# Fitting an antibody Fv to a Streptomyces ATPase

The starting design is an antibody Fv set against a largely helical face of a Streptomyces ATPase, possibly a single domain of it. The binding verdicts below rest on predicted structures, so both structures and outcomes are computed, not measured.

Target: MTDHTQQPVTITSFGYGHAPAPEATAVYDVRAHFRDPHVDPALRHQTAESPDVFATVMNTPGVAALVDCIVHTVFSYRAGPTPAPITIAIGCVGGRHRSAAIAIRVAQILAGAQMPATLEHRDIARPVIARPETSTGDTAPATAAGGR

Starting design: VH: EVQLQESGPSLVKPSQTLSLTCSVTGDSITSGFWSWIRKFPGNKLEYMGYIMSNGITFYHPSLKSRISITRDTSKNQYYLQLNSVTTEDTATYYCARYDLDYWGQGTSVTVSS VL: DIVLTQSPATLSVTPGDSVSLSCRASQSVQHSLHWYQQKSHESPRLLIKYVSGRASGIPSRFSGSGSGTDFTLSINSVETEDFGMYFCQQDFKNPHTFGGGTKLEIK

Backbone model:
Amino acid sequence: MTDHTQQPVTITSFGYGHAPAPEATAVYDVRAHFRDPHVDPALRHQTAESPDVFATVMNTPGVAALVDCIVHTVFSYRAGPTPAPITIAIGCVGGRHRSAAIAIRVAQILAGAQMPATLEHRDIARPVIARPETSTGDTAPATAAGGR
Amino acid sequence: EVQLQESGPSLVKPSQTLSLTCSVTGDSITSGFWSWIRKFPGNKLEYMGYIMSNGITFYHPSLKSRISITRDTSKNQYYLQLNSVTTEDTATYYCARYDLDYWGQGTSVTVSS
Amino acid sequence: DIVLTQSPATLSVTPGDSVSLSCRASQSVQHSLHWYQQKSHESPRLLIKYVSGRASGIPSRFSGSGSGTDFTLSINSVETEDFGMYFCQQDFKNPHTFGGGTKLEIK
């Protein structure tokens, strides 16, 4: 194993409702486009470690394709001529459901590509966030992959 | 809509190389990950391997000395090559997207003299 | 390799019956257990992704449950179009593997 030429890869899930996005090579905001309109209230108090939460997130239209895109982003950074650590941050409101599930699957796929990543869940054990009037622009991500 | 279609010979002689093509429409193969699966007589399925968007491959350990999965992005095709076949390689071969949500129709291959 | 053991090998039922098909993994596959249907002369069709998530277009009579190593596909009120083979599949660890299948047939 020749990890001297390989820079570390870290996949971090987080919740915008708890703290700003962590510093990362790329930040994926999954709050707006992947809400499940059929959300089961019983799932609110579980995390992405449960099969029902994981299945709900991964079966949301567009999520599987986003997972593939994130994996491809990691491959692209690794192929660059200048090696550096690769950190991917994935955020939803609470960091317990969407972002955590997506991060888990990305890490699984990277491990299968012999590119193991450190998986970190910043906010998965934190309290459930009450649904605010809005997840406002004050808590919107400061950075995103590809910008705005 | 993503569609996959296998093509290649239906009969191959022992010790020769089996070569199959999967043609993909409705998506670019450079943006996805792509698999080969086979089904033996008796309904046993085997996951043979896959190729990822950057060209990294995984091969089933029992096949890795004989298998090659490659692609041609200009034709939007990917390929299976299985060397030194025996009658035990007789099967229906499927191409499928990595998550196995889209499958080709399958192509029946017989290995016999 | 993770071995998936399906039981029973064959299940004979009358349309309208409710059935359960078992898949047991030799080690934990966490959430990465999926179910496929294959009818004669057809390609496999995704039924259930990630234990319990019905794929698009799959009737509500199909449901999945389980955890870790012990998983179940349930069909409530079997219809005539449901007869065929059912396979579980894991993509948790390479090599990805399939179960041996359960044949659902008319009694």

Numbering runs sequentially along each chain. Binder residues are marked heavy or light; all others belong to the target.

Initially, the heavy chain covers Asp68, Val71, His72, Phe75 and Gly112. Light Tyr50 lies against Phe54, Ala55 and Met58, while light Asp91 and heavy Asp99 form salt bridges with Arg105. Each candidate is compared with the parent sequence, the best design so far.

## Candidate 1

Light Gln30 only grazes Gln108. What impact does light Gln30→Glu have on binding?

Prediction: Negligible, most likely. Glutamate also skims Gln108, apparently finding no partner for its charge. The parent sequence stays.

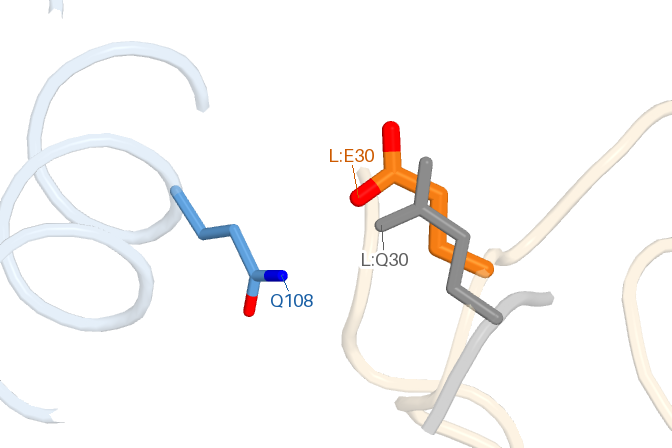
Light Gln30→Glu beside Gln108, with the old side chain gray, the new one orange and the target blue. Each close-up shows one of several predicted models, with close polar atoms joined by dashes; the text counts only contacts that most of the models share.

## Candidate 2

Heavy Ser53 hydrogen-bonds to His72. Does the binder attach better after heavy Ser53→Thr?

Prediction: No, about as before. Threonine keeps a hydroxyl and the bond, which probably explains the tie. Serine stays.

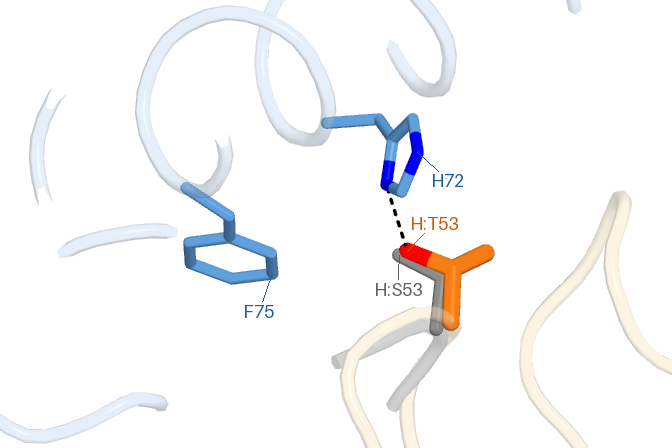
Heavy Ser53→Thr with His72 and Phe75.

## Candidate 3

Heavy Gly32 and heavy Ile56 lack steady contacts; heavy Asp99 pairs with Arg105 but sits near the like-charged Asp68. How does heavy Gly32→Arg/Ile56→Val/Asp99→Tyr stack up against the parent sequence?

Prediction: Ahead of it. Heavy Arg32 forms a salt bridge with Asp68, and heavy Val56 rests against Ala113 and Gln114. Heavy Tyr99 hydrogen-bonds to Asp68 and packs against it, Arg105 and Ile109. Trading repulsion for complementary partners plausibly helps, though no replacement can be credited alone. All three carry forward.

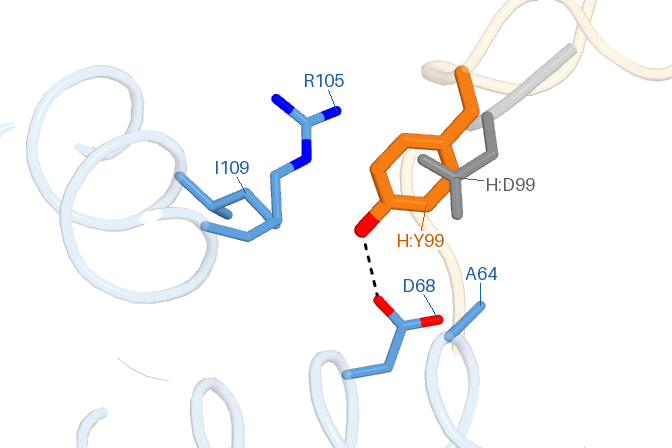
Heavy Asp99→Tyr with Ala64, Asp68, Arg105 and Ile109.

## Candidate 4

Heavy Val56 contacts Ala113 and Gln114, light Val51 touches Pro51, and light Ser52 hydrogen-bonds to Asp52. With heavy Val56→Leu and light Val51→Arg/Ser52→Ile, would the binder hold more firmly?

Prediction: No, less firmly. Light Arg51 still meets Pro51, but heavy Leu56 loses steady contact, and light Ile52 trades the hydrogen bond for packing against Asp52 and Ala55. Either loss could matter. None is kept.

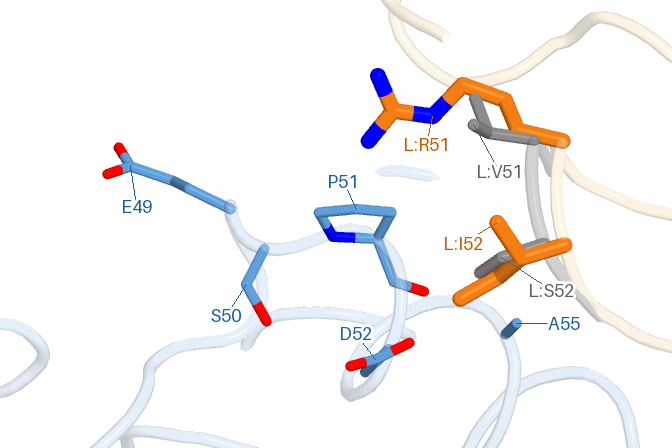
Light Val51→Arg/Ser52→Ile with Glu49, Ser50, Pro51, Asp52 and Ala55.

## Candidate 5

Heavy Val56 lies against Ala113 and Gln114, while heavy Tyr98 brushes Arg105 and Ile109. How does heavy Val56→Ile/Tyr98→Ser change affinity?

Prediction: Probably lowers it sharply. Heavy Ile56 meets Phe75 instead, and heavy Ser98 hardly reaches Asp68. Heavy Arg32 loses its salt bridge and heavy Tyr50 its bond to Gly112. The aromatic ring may have braced neighboring loops, but the two effects cannot be separated. Both are dropped.

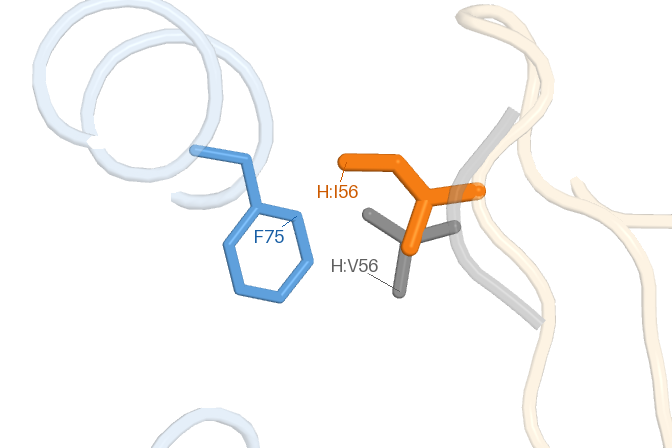
Heavy Val56→Ile near Phe75, with the old binder overlaid on the new pose.

## Candidate 6

Light Arg54 scarcely touches Asn59. How would you describe the impact of light Arg54→Ser on binding?

Prediction: Negligible, most likely. Serine is equally marginal there, suggesting this side chain contributes little. The parent sequence stands.

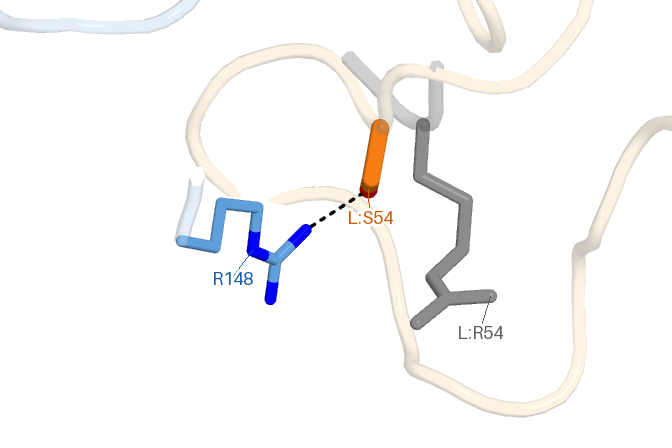
Light Arg54→Ser with the target's Arg148.

## Candidate 7

Light Gly53 makes glancing contact with Ala55 and Asn59. After light Gly53→Arg, does the binder attach better?

Prediction: No, far less well. No reliable pose emerges, so new contacts cannot be read. Arginine may crowd the target helix, or the loop may need glycine's flexibility. Glycine stays.

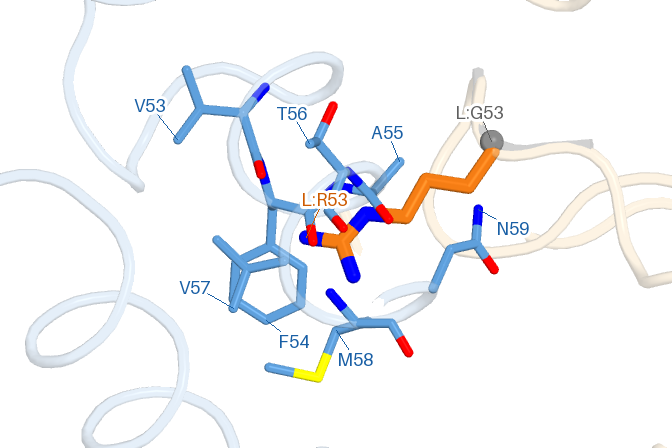
Light Gly53→Arg overlaid on the earlier design's pose, beside target residues Val53 through Asn59.

## Candidate 8

Heavy Ser31 grazes His72, and light Phe92 has no steady contact. Where does heavy Ser31→His with light Phe92→Ala stand against the parent sequence?

Prediction: Ahead of it. The new residues only brush His72 and Gln108, respectively, but light Ser32 gains a hydrogen bond to Arg105, and the backbone of light Gln30 gains one to Gln108. Removing bulk might let the light loops settle, though neither replacement is tested alone. Both carry forward.

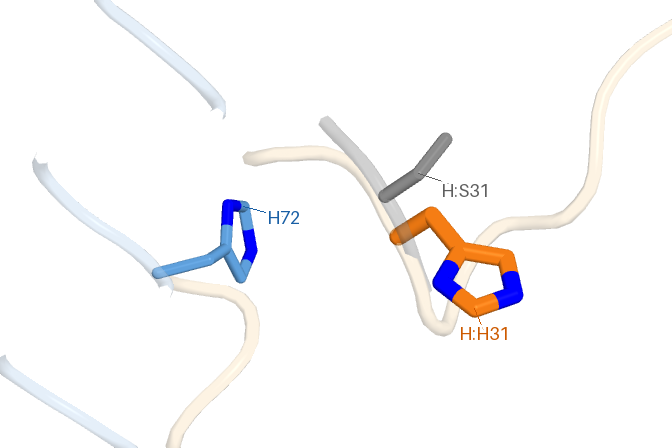
Heavy Ser31→His beside His72.

## Candidate 9

Heavy His31 skims His72, and light Gln30 bonds to Gln108 through its backbone. Would heavy His31→Ser with light Gln30→Glu give a firmer hold?

Prediction: No, about as firm as before. Heavy Ser31 remains marginal, while light Glu30 adds a side-chain bond to Gln108. The histidine may be dispensable, unless that bond masks its loss. The parent sequence stays.

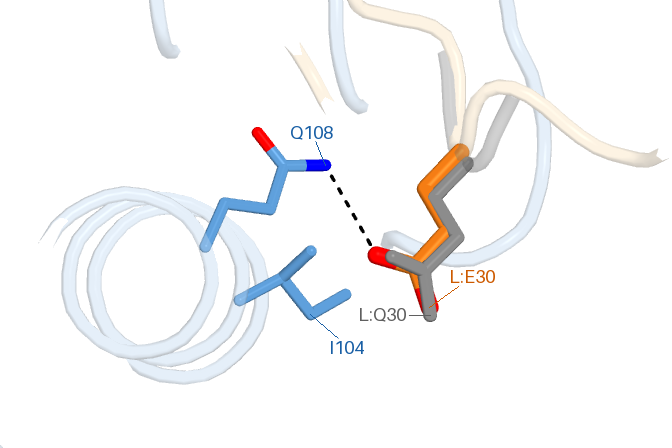
Light Gln30→Glu with Ile104 and Gln108.

## Candidate 10

Light Val29 hardly touches Gln108. What does light Val29→Gly do to affinity?

Prediction: Probably raises it. Glycine makes no steady contact. The backbone of light Lys49 gains a bond to Asn59, while some light-chain packing on Ser50, Pro51 and Ala55 disappears. These contacts do not clearly explain the gain; a more flexible loop is one possibility. The replacement carries forward.

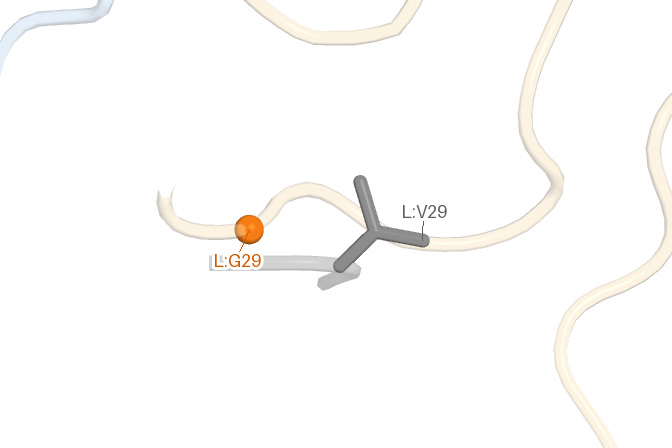
Light Val29→Gly, with no target residue close enough to draw.

## Candidate 11

Light His31 rests on Pro51, and light Asp91 holds Arg105 through a salt bridge and a backbone hydrogen bond. What is the impact of light His31→Val/Asp91→Gln on binding?

Prediction: Strongly negative, most likely. Neither new residue makes steady contact, the pose shifts, and several heavy-chain contacts vanish. Losing the charge pair is a plausible cause, but the lost histidine could also contribute. Both are dropped.

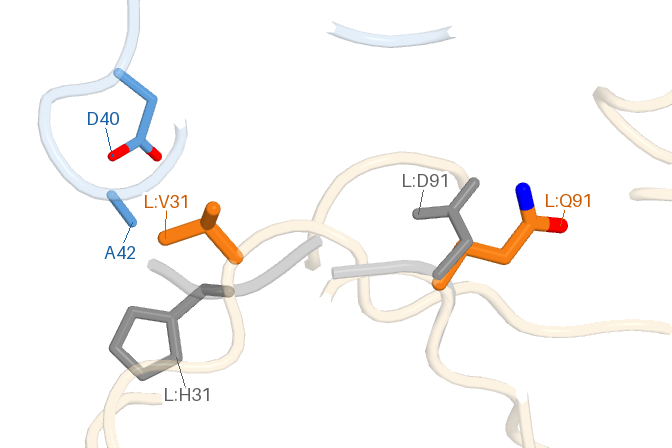
Light His31→Val/Asp91→Gln with Asp40 and Ala42, the old binder overlaid on the new pose.

## Candidate 12

Light Asn94 now only brushes Gly112. Does light Asn94→Ser make the binder attach better?

Prediction: No, about as before. Serine brushes Gly112 too, so either small polar residue seems adequate. The parent sequence stands.

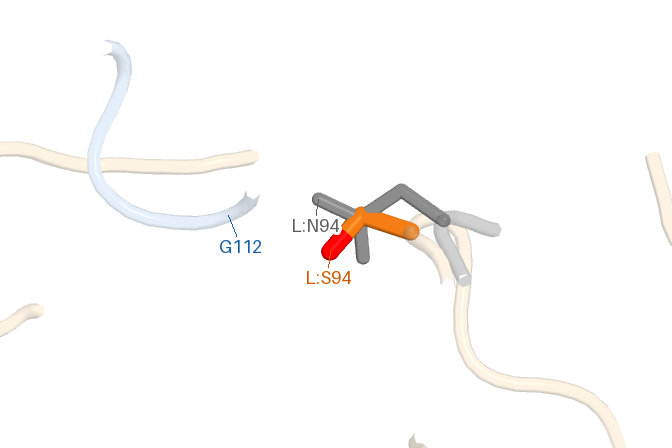
Light Asn94→Ser beside Gly112.

## Candidate 13

Heavy Phe33 packs against His72 and Phe75. Heavy Tyr98 grazes Ile109, and light Ser52 grazes Ala55 and Asn59. How does heavy Phe33→Met/Tyr98→Val with light Ser52→Glu compare with the parent sequence?

Prediction: Behind it. Light Glu52 lies against Ala55, but neither new heavy residue keeps steady contact. Removing two aromatic rings may leave this patch underfilled, though the glutamate could share responsibility. None is kept.

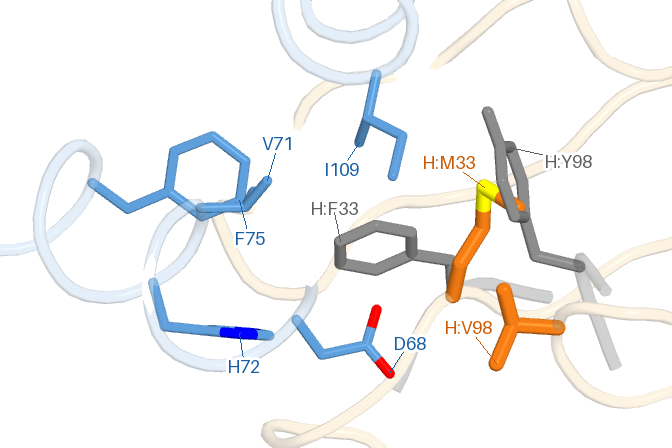
Heavy Phe33→Met/Tyr98→Val with Asp68, Val71, His72, Phe75 and Ile109.

## Candidate 14

Heavy Tyr98 skims Ile109. Light Tyr50 packs against Phe54, Met58 and Arg105, hydrogen-bonding to the last, and light Asp91 pairs with that same arginine. With heavy Tyr98→Arg and light Tyr50→Phe/Asp91→Thr, would the binder hold more firmly?

Prediction: No, far less firmly. Heavy Arg98 forms a salt bridge with Asp68 but brings positive charge near Arg105. Light Phe50 and light Thr91 keep their backbone bonds yet lose the side-chain hydrogen bond and salt bridge to Arg105. Together these changes probably leave that arginine poorly accommodated. All are dropped.

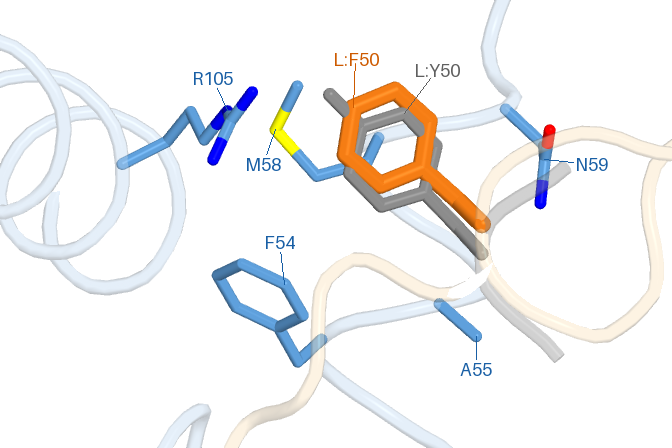
Light Tyr50→Phe with Phe54, Ala55, Met58, Asn59 and Arg105.

## Candidate 15

Heavy Ser53 both hydrogen-bonds to His72 and packs against it. How does heavy Ser53→Gly change affinity?

Prediction: Probably lowers it. Glycine offers His72 only a backbone bond, and nearby packing on Gly112 is lost. Since threonine was tolerated earlier, a small hydroxyl-bearing side chain seems useful here. Serine stays.

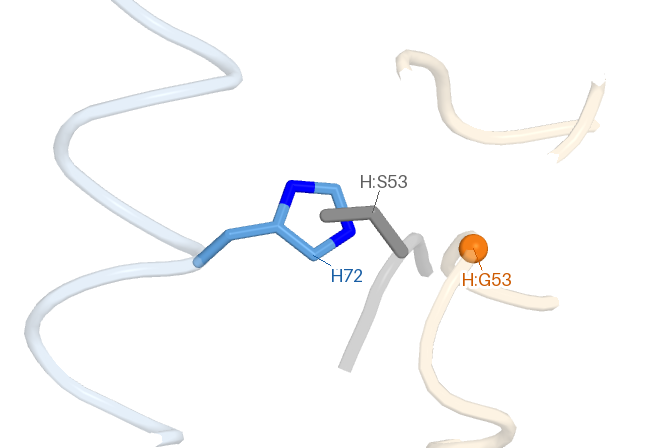
Heavy Ser53→Gly beside His72, with the old binder overlaid on the new pose.

## What this target wants

The best design is candidate 10, carrying heavy Ser31→His/Gly32→Arg/Ile56→Val/Asp99→Tyr and light Val29→Gly/Phe92→Ala. It is predicted to bind far better than the start, with a confidently modelled interface.

Final design: VH: EVQLQESGPSLVKPSQTLSLTCSVTGDSITHRFWSWIRKFPGNKLEYMGYIMSNGVTFYHPSLKSRISITRDTSKNQYYLQLNSVTTEDTATYYCARYYLDYWGQGTSVTVSS VL: DIVLTQSPATLSVTPGDSVSLSCRASQSGQHSLHWYQQKSHESPRLLIKYVSGRASGIPSRFSGSGSGTDFTLSINSVETEDFGMYFCQQDAKNPHTFGGGTKLEIK

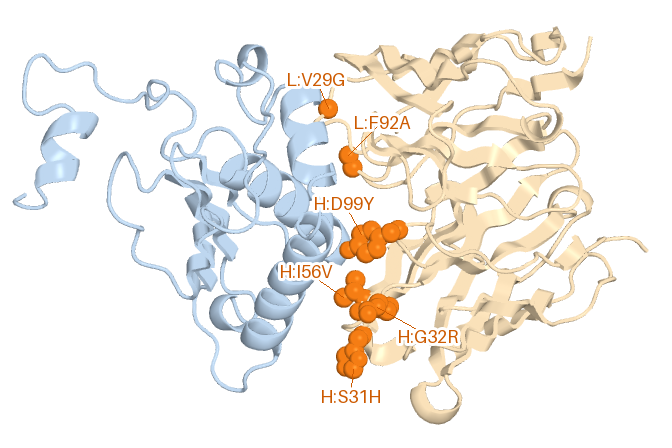
The whole final complex, with the target pale blue, the binder pale orange and side chains that differ from the start as orange spheres.

The predictions favor surrounding Arg105 with an acid at light 91 and hydroxyls at light 32 and 50, where the tyrosine ring also covers Phe54 and Met58. Near Asp68, they favor tyrosine at heavy 99 together with arginine at heavy 32, although the arginine's salt bridge is not among the final contacts.

His72 and Phe75 appear to suit an aromatic at heavy 33 and serine or threonine at heavy 53. Heavy Tyr50, heavy Met52 and the compact heavy Val56 cover Gly112 through Gln114, while light His31 rests on Pro51. Small residues are favored at light 29 and 53, and possibly light 92.

The predictions argue against arginine at light 53, glycine at heavy 53 and stripping Arg105 of its polar partners. Every candidate replacing heavy Tyr98 also fares worse, though always with other changes, so keeping it is the cautious choice.